# Recognizing the Helix and Strand Surface of a Lysobacter PAS Domain

A surface that mixes hydrophobic side chains, charged groups and exposed backbone poses a chemical problem: a binder must displace water from the oily parts without leaving polar groups buried and unpaired. The site on this PAS domain-containing protein from Lysobacter presented that problem to an 89-residue helical minibinder. All structures and outcomes described here were computed, and remain plausible predictions untested by experiment.

Target sequence: MPMSTHTQESSAQVFARLADGGGSGTDDAVFRQAVMTARDGVVIARVVPGAPEHPIIFANPAFEQLTGYGATDILGQDCRFLQREDRDQASVAELRRAITRGESCLVVLRNYRKDGSMFWNELSLAPMRGADGRVWRYVGIQKDVSDRMPAP

Starting binder: METYSELIERAIKILEKSDKNYDELIKRLKTLKGAPQTDDSFEKLKEVLSVLSQYALALFFSNPEDTEFVHELIDVIDELIKLVVKKKK

Folding the sequences together gives this model.
């Protein structure tokens, strides 16, 4: 009997199903599979109160493929390390403002792969809140949108 | 401040409290606890921490008003990452 006749879900599909209440407590394996097989990069960063740093605590394989960095190179890095020295982007100011306010945001910014090549990263950033309503971590979804943007 | 060995032991104790089977990850952590603290052992620890982060985050999204277990696990992962990842700030 074939064990796998199902189409794999994307991370977005898993998030939508869990957000709609269809994926209560027993769906952690489905969520892990969707995140690990997603085409979009997924990172989770620790929010450090009063500090400008937001170290990465998780990155999926799509983020590794997108950036050229391995997971063990990524863990503990500030999520802004992909910007390198290109810090004068309006999107960077918007990200900082959203994080300071504990808000979501969607920006497109220049990021740089390990090999130095530039790509346009469409970054969707959202707070993860504990039961007390405080921001505990941030999740970031990254999509390479270079095919829709001007060449560098 | 907790040492490398104390943090790994804390991670093991947290995992042992769970109803889920983490036996393979616990074995790897015990091996790393007893290993020399070299760049190689730190890279292997980071691999284990990446897998643990996957599980902890999946549990968090499944039940975000979650048990002390998920918070304890992520906190110890954070501390171990800080310890084995060299920061230049």

Each variant was made from the working design, the best binder up to that point, and compared with it. All mutations were in the binder.

## The Trp136 region of the target

F60Y+I74L changed binder Phe60, which lay against target Met128 and Trp136, and binder Ile74, which touched target Ile57, Trp136 and Arg137. Predicted binding stayed about level, and neither mutation was kept. Tyr60 traded Trp136 for a hydrogen bond to the target's Arg129 backbone, while Leu74 lost Ile57 and made a backbone hydrogen bond to Arg137. Gains and losses may have cancelled.

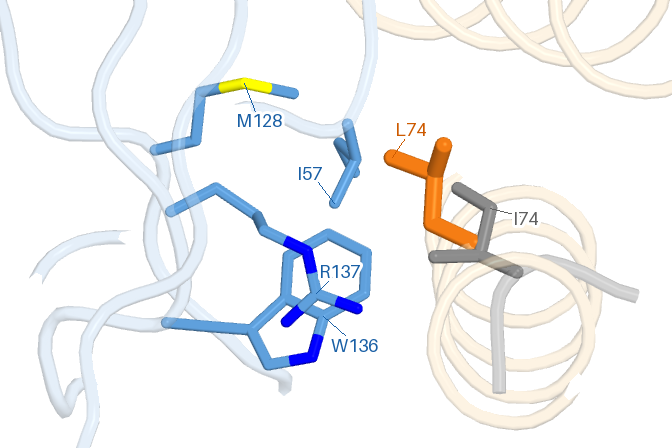
I74L is shown with the old side chain gray, the new one orange, and target Ile57, Met128, Trp136 and Arg137 blue. The close-ups each come from a single predicted structure, whose polar contacts are dashed; the description keeps to bonds found in a majority of the models.

E65D shortened a binder loop residue that had no steady target contact. The variant was expected to be an equivalent binder and was not adopted. Its placement on the target was uncertain, so contacts offered no explanation.

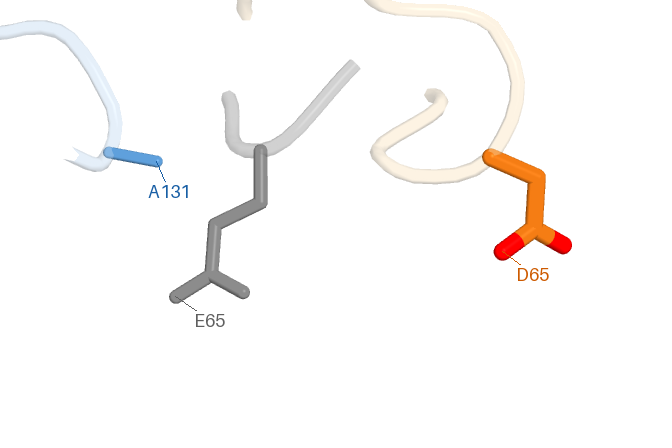
E65D is overlaid on the earlier pose near target Ala131.

Y55W+H71Y+D78G+K87Y altered binder Tyr55, which rested on target Arg32; His71, on target Trp136; Asp78, salt-bridged to target Arg46 and Arg137; and Lys87, which had no steady partner. This variant was predicted to be the weaker binder and was dropped. No reliable pose emerged. Replacing the salt-bridging aspartate with helix-weakening glycine was one plausible cause.

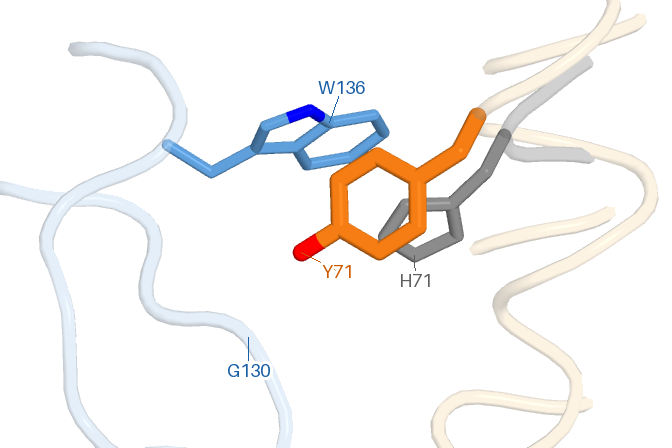
H71Y is overlaid on the earlier pose near target Gly130 and Trp136.

## Around the binder's third helix

A58S+V85I changed binder Ala58, nestled against target Asp28, Phe31 and Arg32, and Val85, which grazed target Leu75 and Gly76. The computed effect on binding was negative, and the pair was discarded. The complex could not be modelled with confidence, though a hydroxyl may have been poorly accommodated beside Phe31.

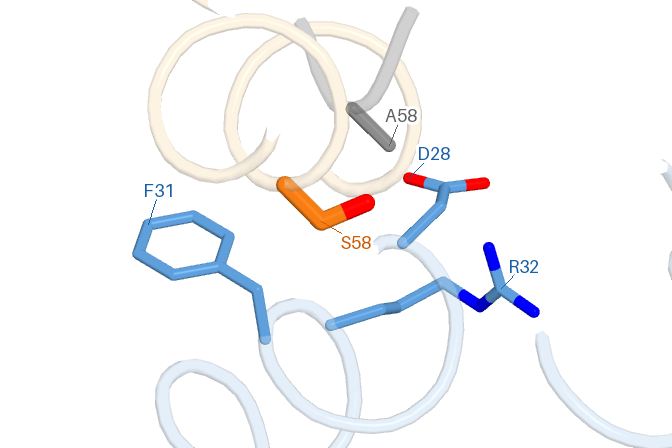
A58S is shown with target Asp28, Phe31 and Arg32.

In E47D+Q54S+F60N+K89F, binder Glu47 had skimmed target Thr72, Gln54 had touched target Met36 and Phe58, Phe60 had covered target Met128 and Trp136, and Lys89 had lacked a steady contact. The mutations were predicted to make a looser binder and were dropped. The pose was unresolved, but polar asparagine was probably a poor substitute for a ring on a hydrophobic patch.

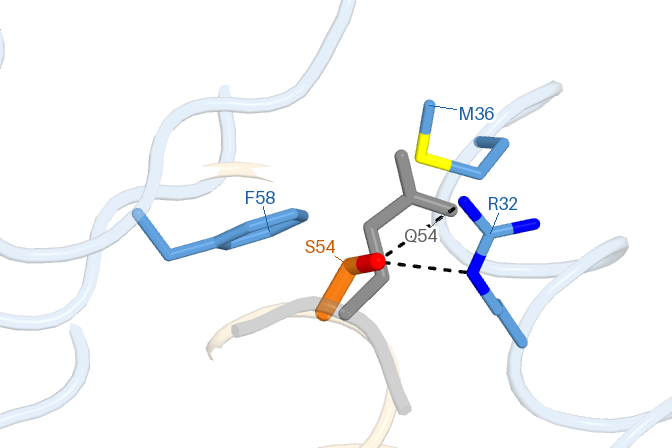
Q54S is shown with target Arg32, Met36 and Phe58.

F60I+K87L changed that same ring along with the unengaged binder Lys87. Predicted binding fell, and the working design stood. Again there was no dependable pose. Isoleucine's greasy but branched side chain may have lacked the ring's reach, although K87L could also have contributed.

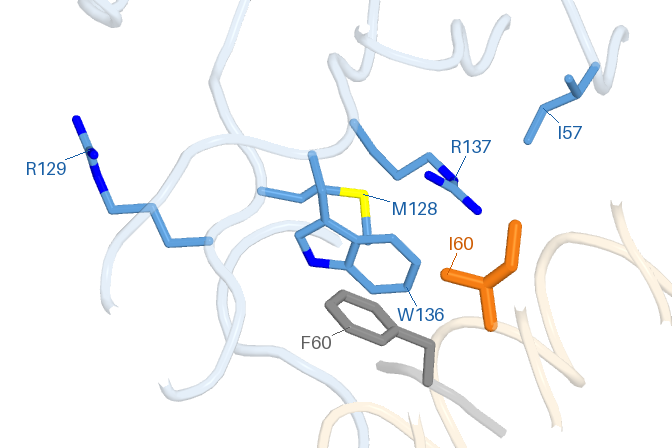
F60I is shown with target Ile57, Met128, Arg129, Trp136 and Arg137.

## The target's Arg46 and Thr72 edges

E43R+Q54G+H71E+K82E replaced binder Glu43, hydrogen-bonded to target Thr72; Gln54, on target Met36 and Phe58; His71, on target Trp136; and Lys82, near the like charge of target Arg46. With these installed, the binder was predicted to be superior, and it became the working design.

The pose shifted. Arg43 rested on Thr72, Gly54 made only glancing contacts, Glu71 stayed on Trp136, and Glu82 took over the Arg46 salt bridge from binder Asp78. Turning repulsion into attraction probably helped, and glycine may have let the helix settle differently, but no mutation was tested alone.

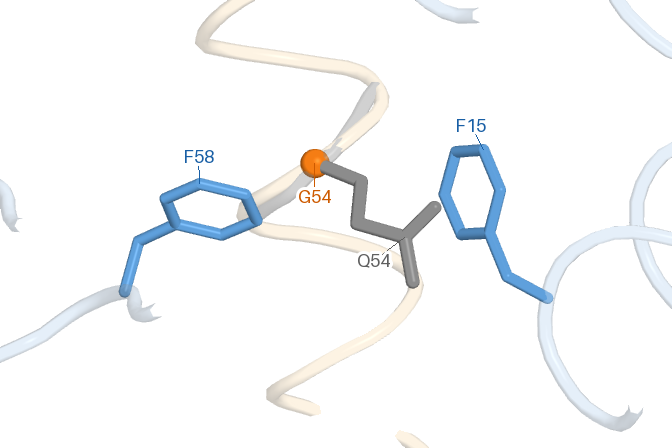
Q54G is shown near target Phe15 and Phe58, with the old binder overlaid on the new pose.

K46L+E47D changed binder Lys46, which lay on target Thr72 and Leu75 and hydrogen-bonded to the Thr72 backbone, and Glu47, which now leaned on Thr72. The variant was modelled as an equally good binder and was not kept. Leu46 preserved the packing without the hydrogen bond, Asp47 hardly reached Thr72, and binder Glu82 lost its salt bridge. The lysine's hydrocarbon stem may have mattered more than its charged tip.

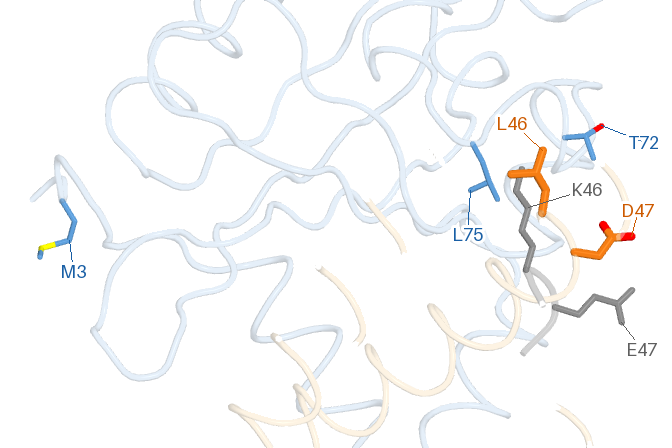
K46L+E47D is shown with target Met3, Thr72 and Leu75.

## The target's Phe58 and Phe31 surfaces

S50N+F61Y altered binder Ser50, which only brushed target Phe58, Ala71 and Leu75, and Phe61, then resting on target Met128. The predicted effect on binding was strongly positive, and both mutations were carried forward. Asn50 lay against Phe58 and Leu75 and hydrogen-bonded to the backbone of target Ala59, while Tyr61 met target Phe31. An amide long enough to reach the backbone, the aromatic pairing, or both apparently outweighed the loss of binder Glu82's salt bridge.

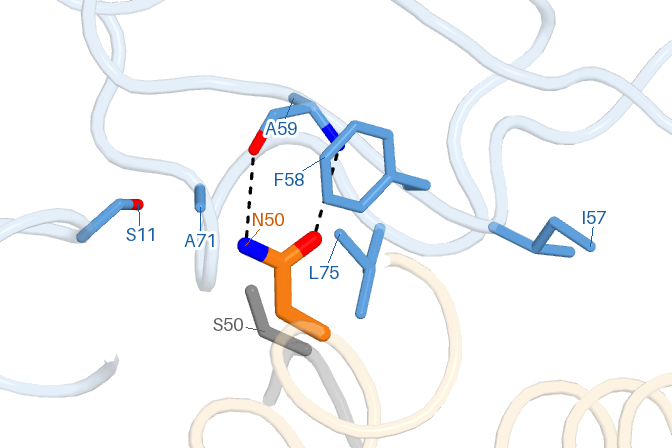
S50N is shown with target Ser11, Ile57, Phe58, Ala59, Ala71 and Leu75.

F60Y+S62T changed binder Phe60, on target Met128, Arg129 and Trp136, and Ser62, which touched target Asp27 and Asp28 and hydrogen-bonded to the latter's backbone. The pair was predicted to make a tighter binder and entered the working design.

Tyr60 kept Met128 and bonded to the Arg129 backbone. Thr62 gave up serine's hydrogen bond but touched target Thr26, Asp28 and Phe31, and binder Tyr61 gained target Phe15. Since F60Y had been neutral alongside I74L, the benefit may have depended on threonine's extra methyl group or on the changed surroundings.

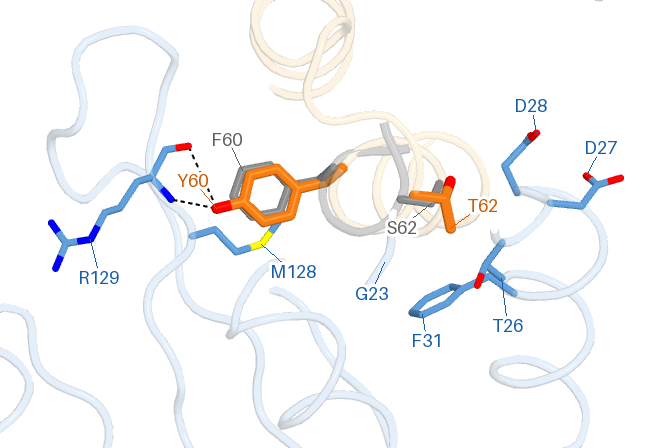
F60Y+S62T is shown with target Thr26, Asp27, Asp28, Phe31, Met128 and Arg129.

S53A removed the hydroxyl of binder Ser53, which touched target Phe58 and hydrogen-bonded to the backbone of target Ile57. Computed binding rose, and the mutation was kept. Ala53 retained only the Phe58 contact. The hydrogen bond may not have repaid the cost of stripping water from the hydroxyl, and alanine also favors a helix.

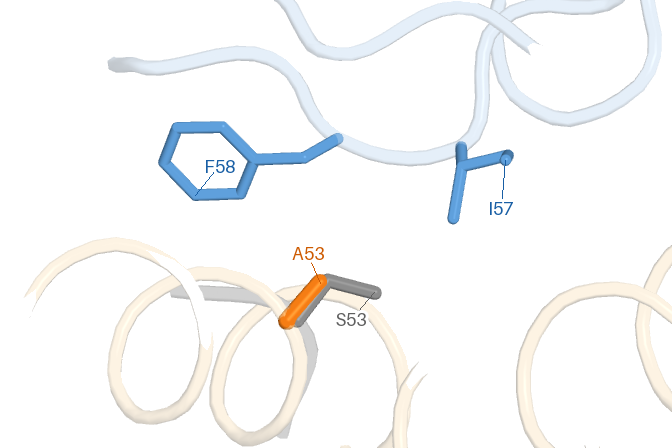
S53A is shown with target Ile57 and Phe58.

## Along the target's strands

N50I+Y60E replaced binder Asn50 and Tyr60, the backbone partners of target Ala59 and Arg129 respectively. The variant was expected to be a far inferior binder and was rejected. Ile50 touched target Phe58, Ala71, Thr72 and Leu75, and Glu60 formed a salt bridge with target Arg137. These contacts apparently could not replace the backbone hydrogen bonds and the ring's packing against target Met128 and Trp136.

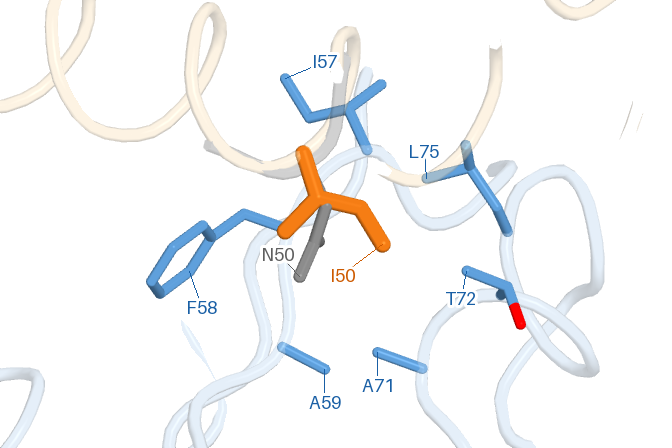
N50I is shown with target Ile57, Phe58, Ala59, Ala71, Thr72 and Leu75.

Y61W+I81V changed binder Tyr61, against target Phe15 and Phe31, and Ile81, against target Ile57 and Leu75. The variant was modelled as the weaker binder and was set aside. Trp61 kept only Phe31, and Val81 only Leu75. Although binder Ile74 picked up Ile57, side chains that spanned neighboring hydrophobic residues seemed to fit better.

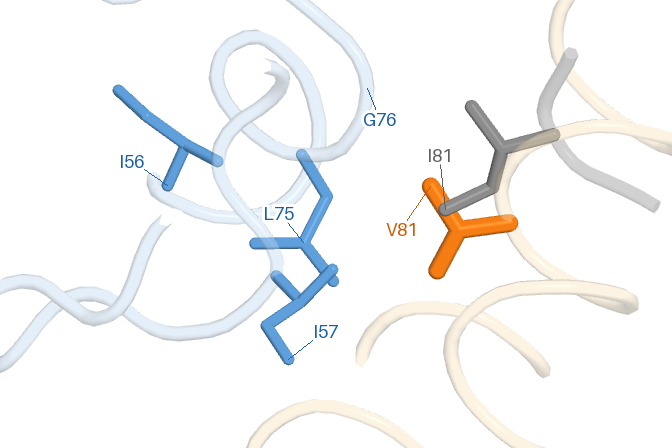
I81V is shown with target Ile56, Ile57, Leu75 and Gly76.

E47K+Y55M+L57R+Y60M altered binder Glu47, on target Thr72; Tyr55, on target Arg32; Leu57, among target Val35, Ile44 and Phe58; and Tyr60, on target Met128, Arg129 and Trp136. The predicted effect on binding was strongly negative, and none was kept. No trustworthy pose was found. Placing arginine's charge in a hydrophobic cluster was a likely cause, perhaps compounded by the loss of the rings.

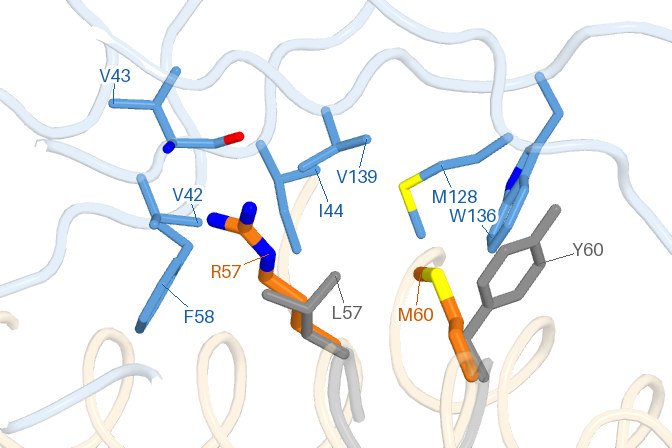
L57R+Y60M is overlaid on the earlier pose near target Val42, Ile44, Phe58, Met128, Trp136 and Val139.

## The rim and the binder's fourth helix

R43H+Y55K+N63G+E71K changed binder Arg43, on target Thr72; Tyr55, on target Arg32; Asn63, just reaching target Asp28; and Glu71, which touched target Gly130 and Trp136 and hydrogen-bonded to the Ala131 backbone. The mutations were predicted to loosen binding and were discarded. His43 gained a hydrogen bond to Thr72, but Lys55 brought a positive charge beside Arg32, and Lys71 kept only Trp136. Repulsion and the lost backbone bond were both plausible costs.

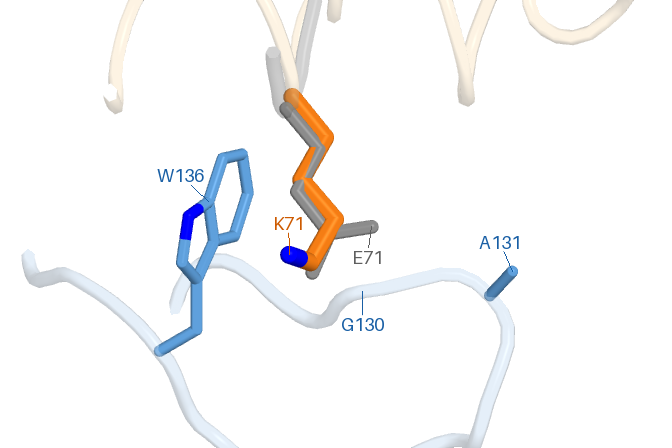
E71K is shown with target Gly130, Ala131 and Trp136.

E68R+I81D replaced binder Glu68, in faint contact with target Ala131, and Ile81, on target Ile57 and Leu75. Predicted binding dropped sharply, and the working design stood. The pose was uncertain, but a carboxylate would probably have been costly to bury against those aliphatic side chains.

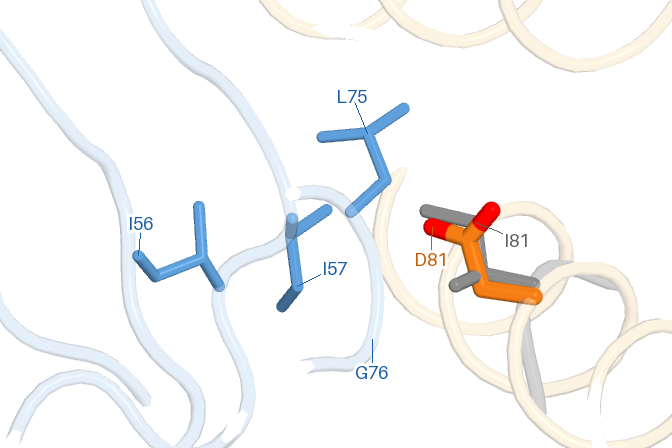
I81D is overlaid on the earlier pose near target Ile56, Ile57, Leu75 and Gly76.

## The interface as a whole

The best design carried E43R+S50N+S53A+Q54G+F60Y+F61Y+S62T+H71E+K82E. It was predicted to bind far better than the starting binder, and its interface was modelled with confidence.

Final binder: METYSELIERAIKILEKSDKNYDELIKRLKTLKGAPQTDDSFRKLKEVLNVLAGYALALYYTNPEDTEFVEELIDVIDELIELVVKKKK

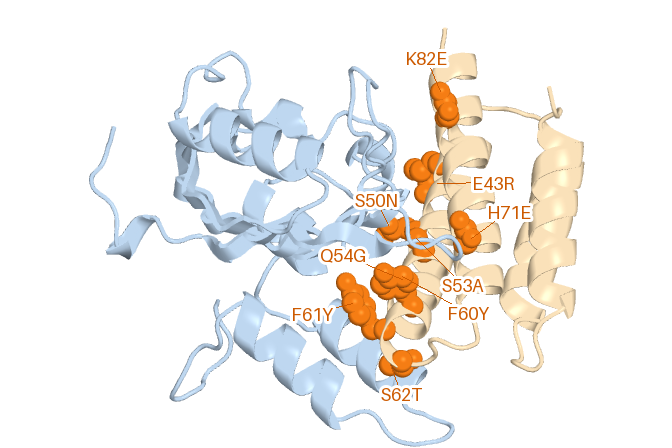
The final complex is shown with the target pale blue, the binder pale orange, and side chains that differ from the start as orange spheres.

The predictions favored a close-fitting hydrophobic center, with binder Leu57 among target Val35, Ile44 and Phe58, binder Ile81 across target Ile57 and Leu75, and small residues at binder positions 53, 54 and 58. Binder Tyr60 suited target Met128 and Trp136, and binder Tyr61 suited target Phe15 and Phe31, with Thr62 alongside. Around this center, binder Asn50, Tyr60 and Glu71 hydrogen-bonded to the target's backbone, while binder Asp75, Asp78 and Glu82 met the positive patch of target Arg46 and Arg137.

The predictions disfavored variants with a charge at binder position 57 or 81, a nonaromatic residue at 60, or a lysine facing a target arginine. Most of these preferences were inferred from mutations made together. Only the preference for alanine over serine at position 53 was isolated, and it suggested that a hydrogen bond to this target was not always worth keeping.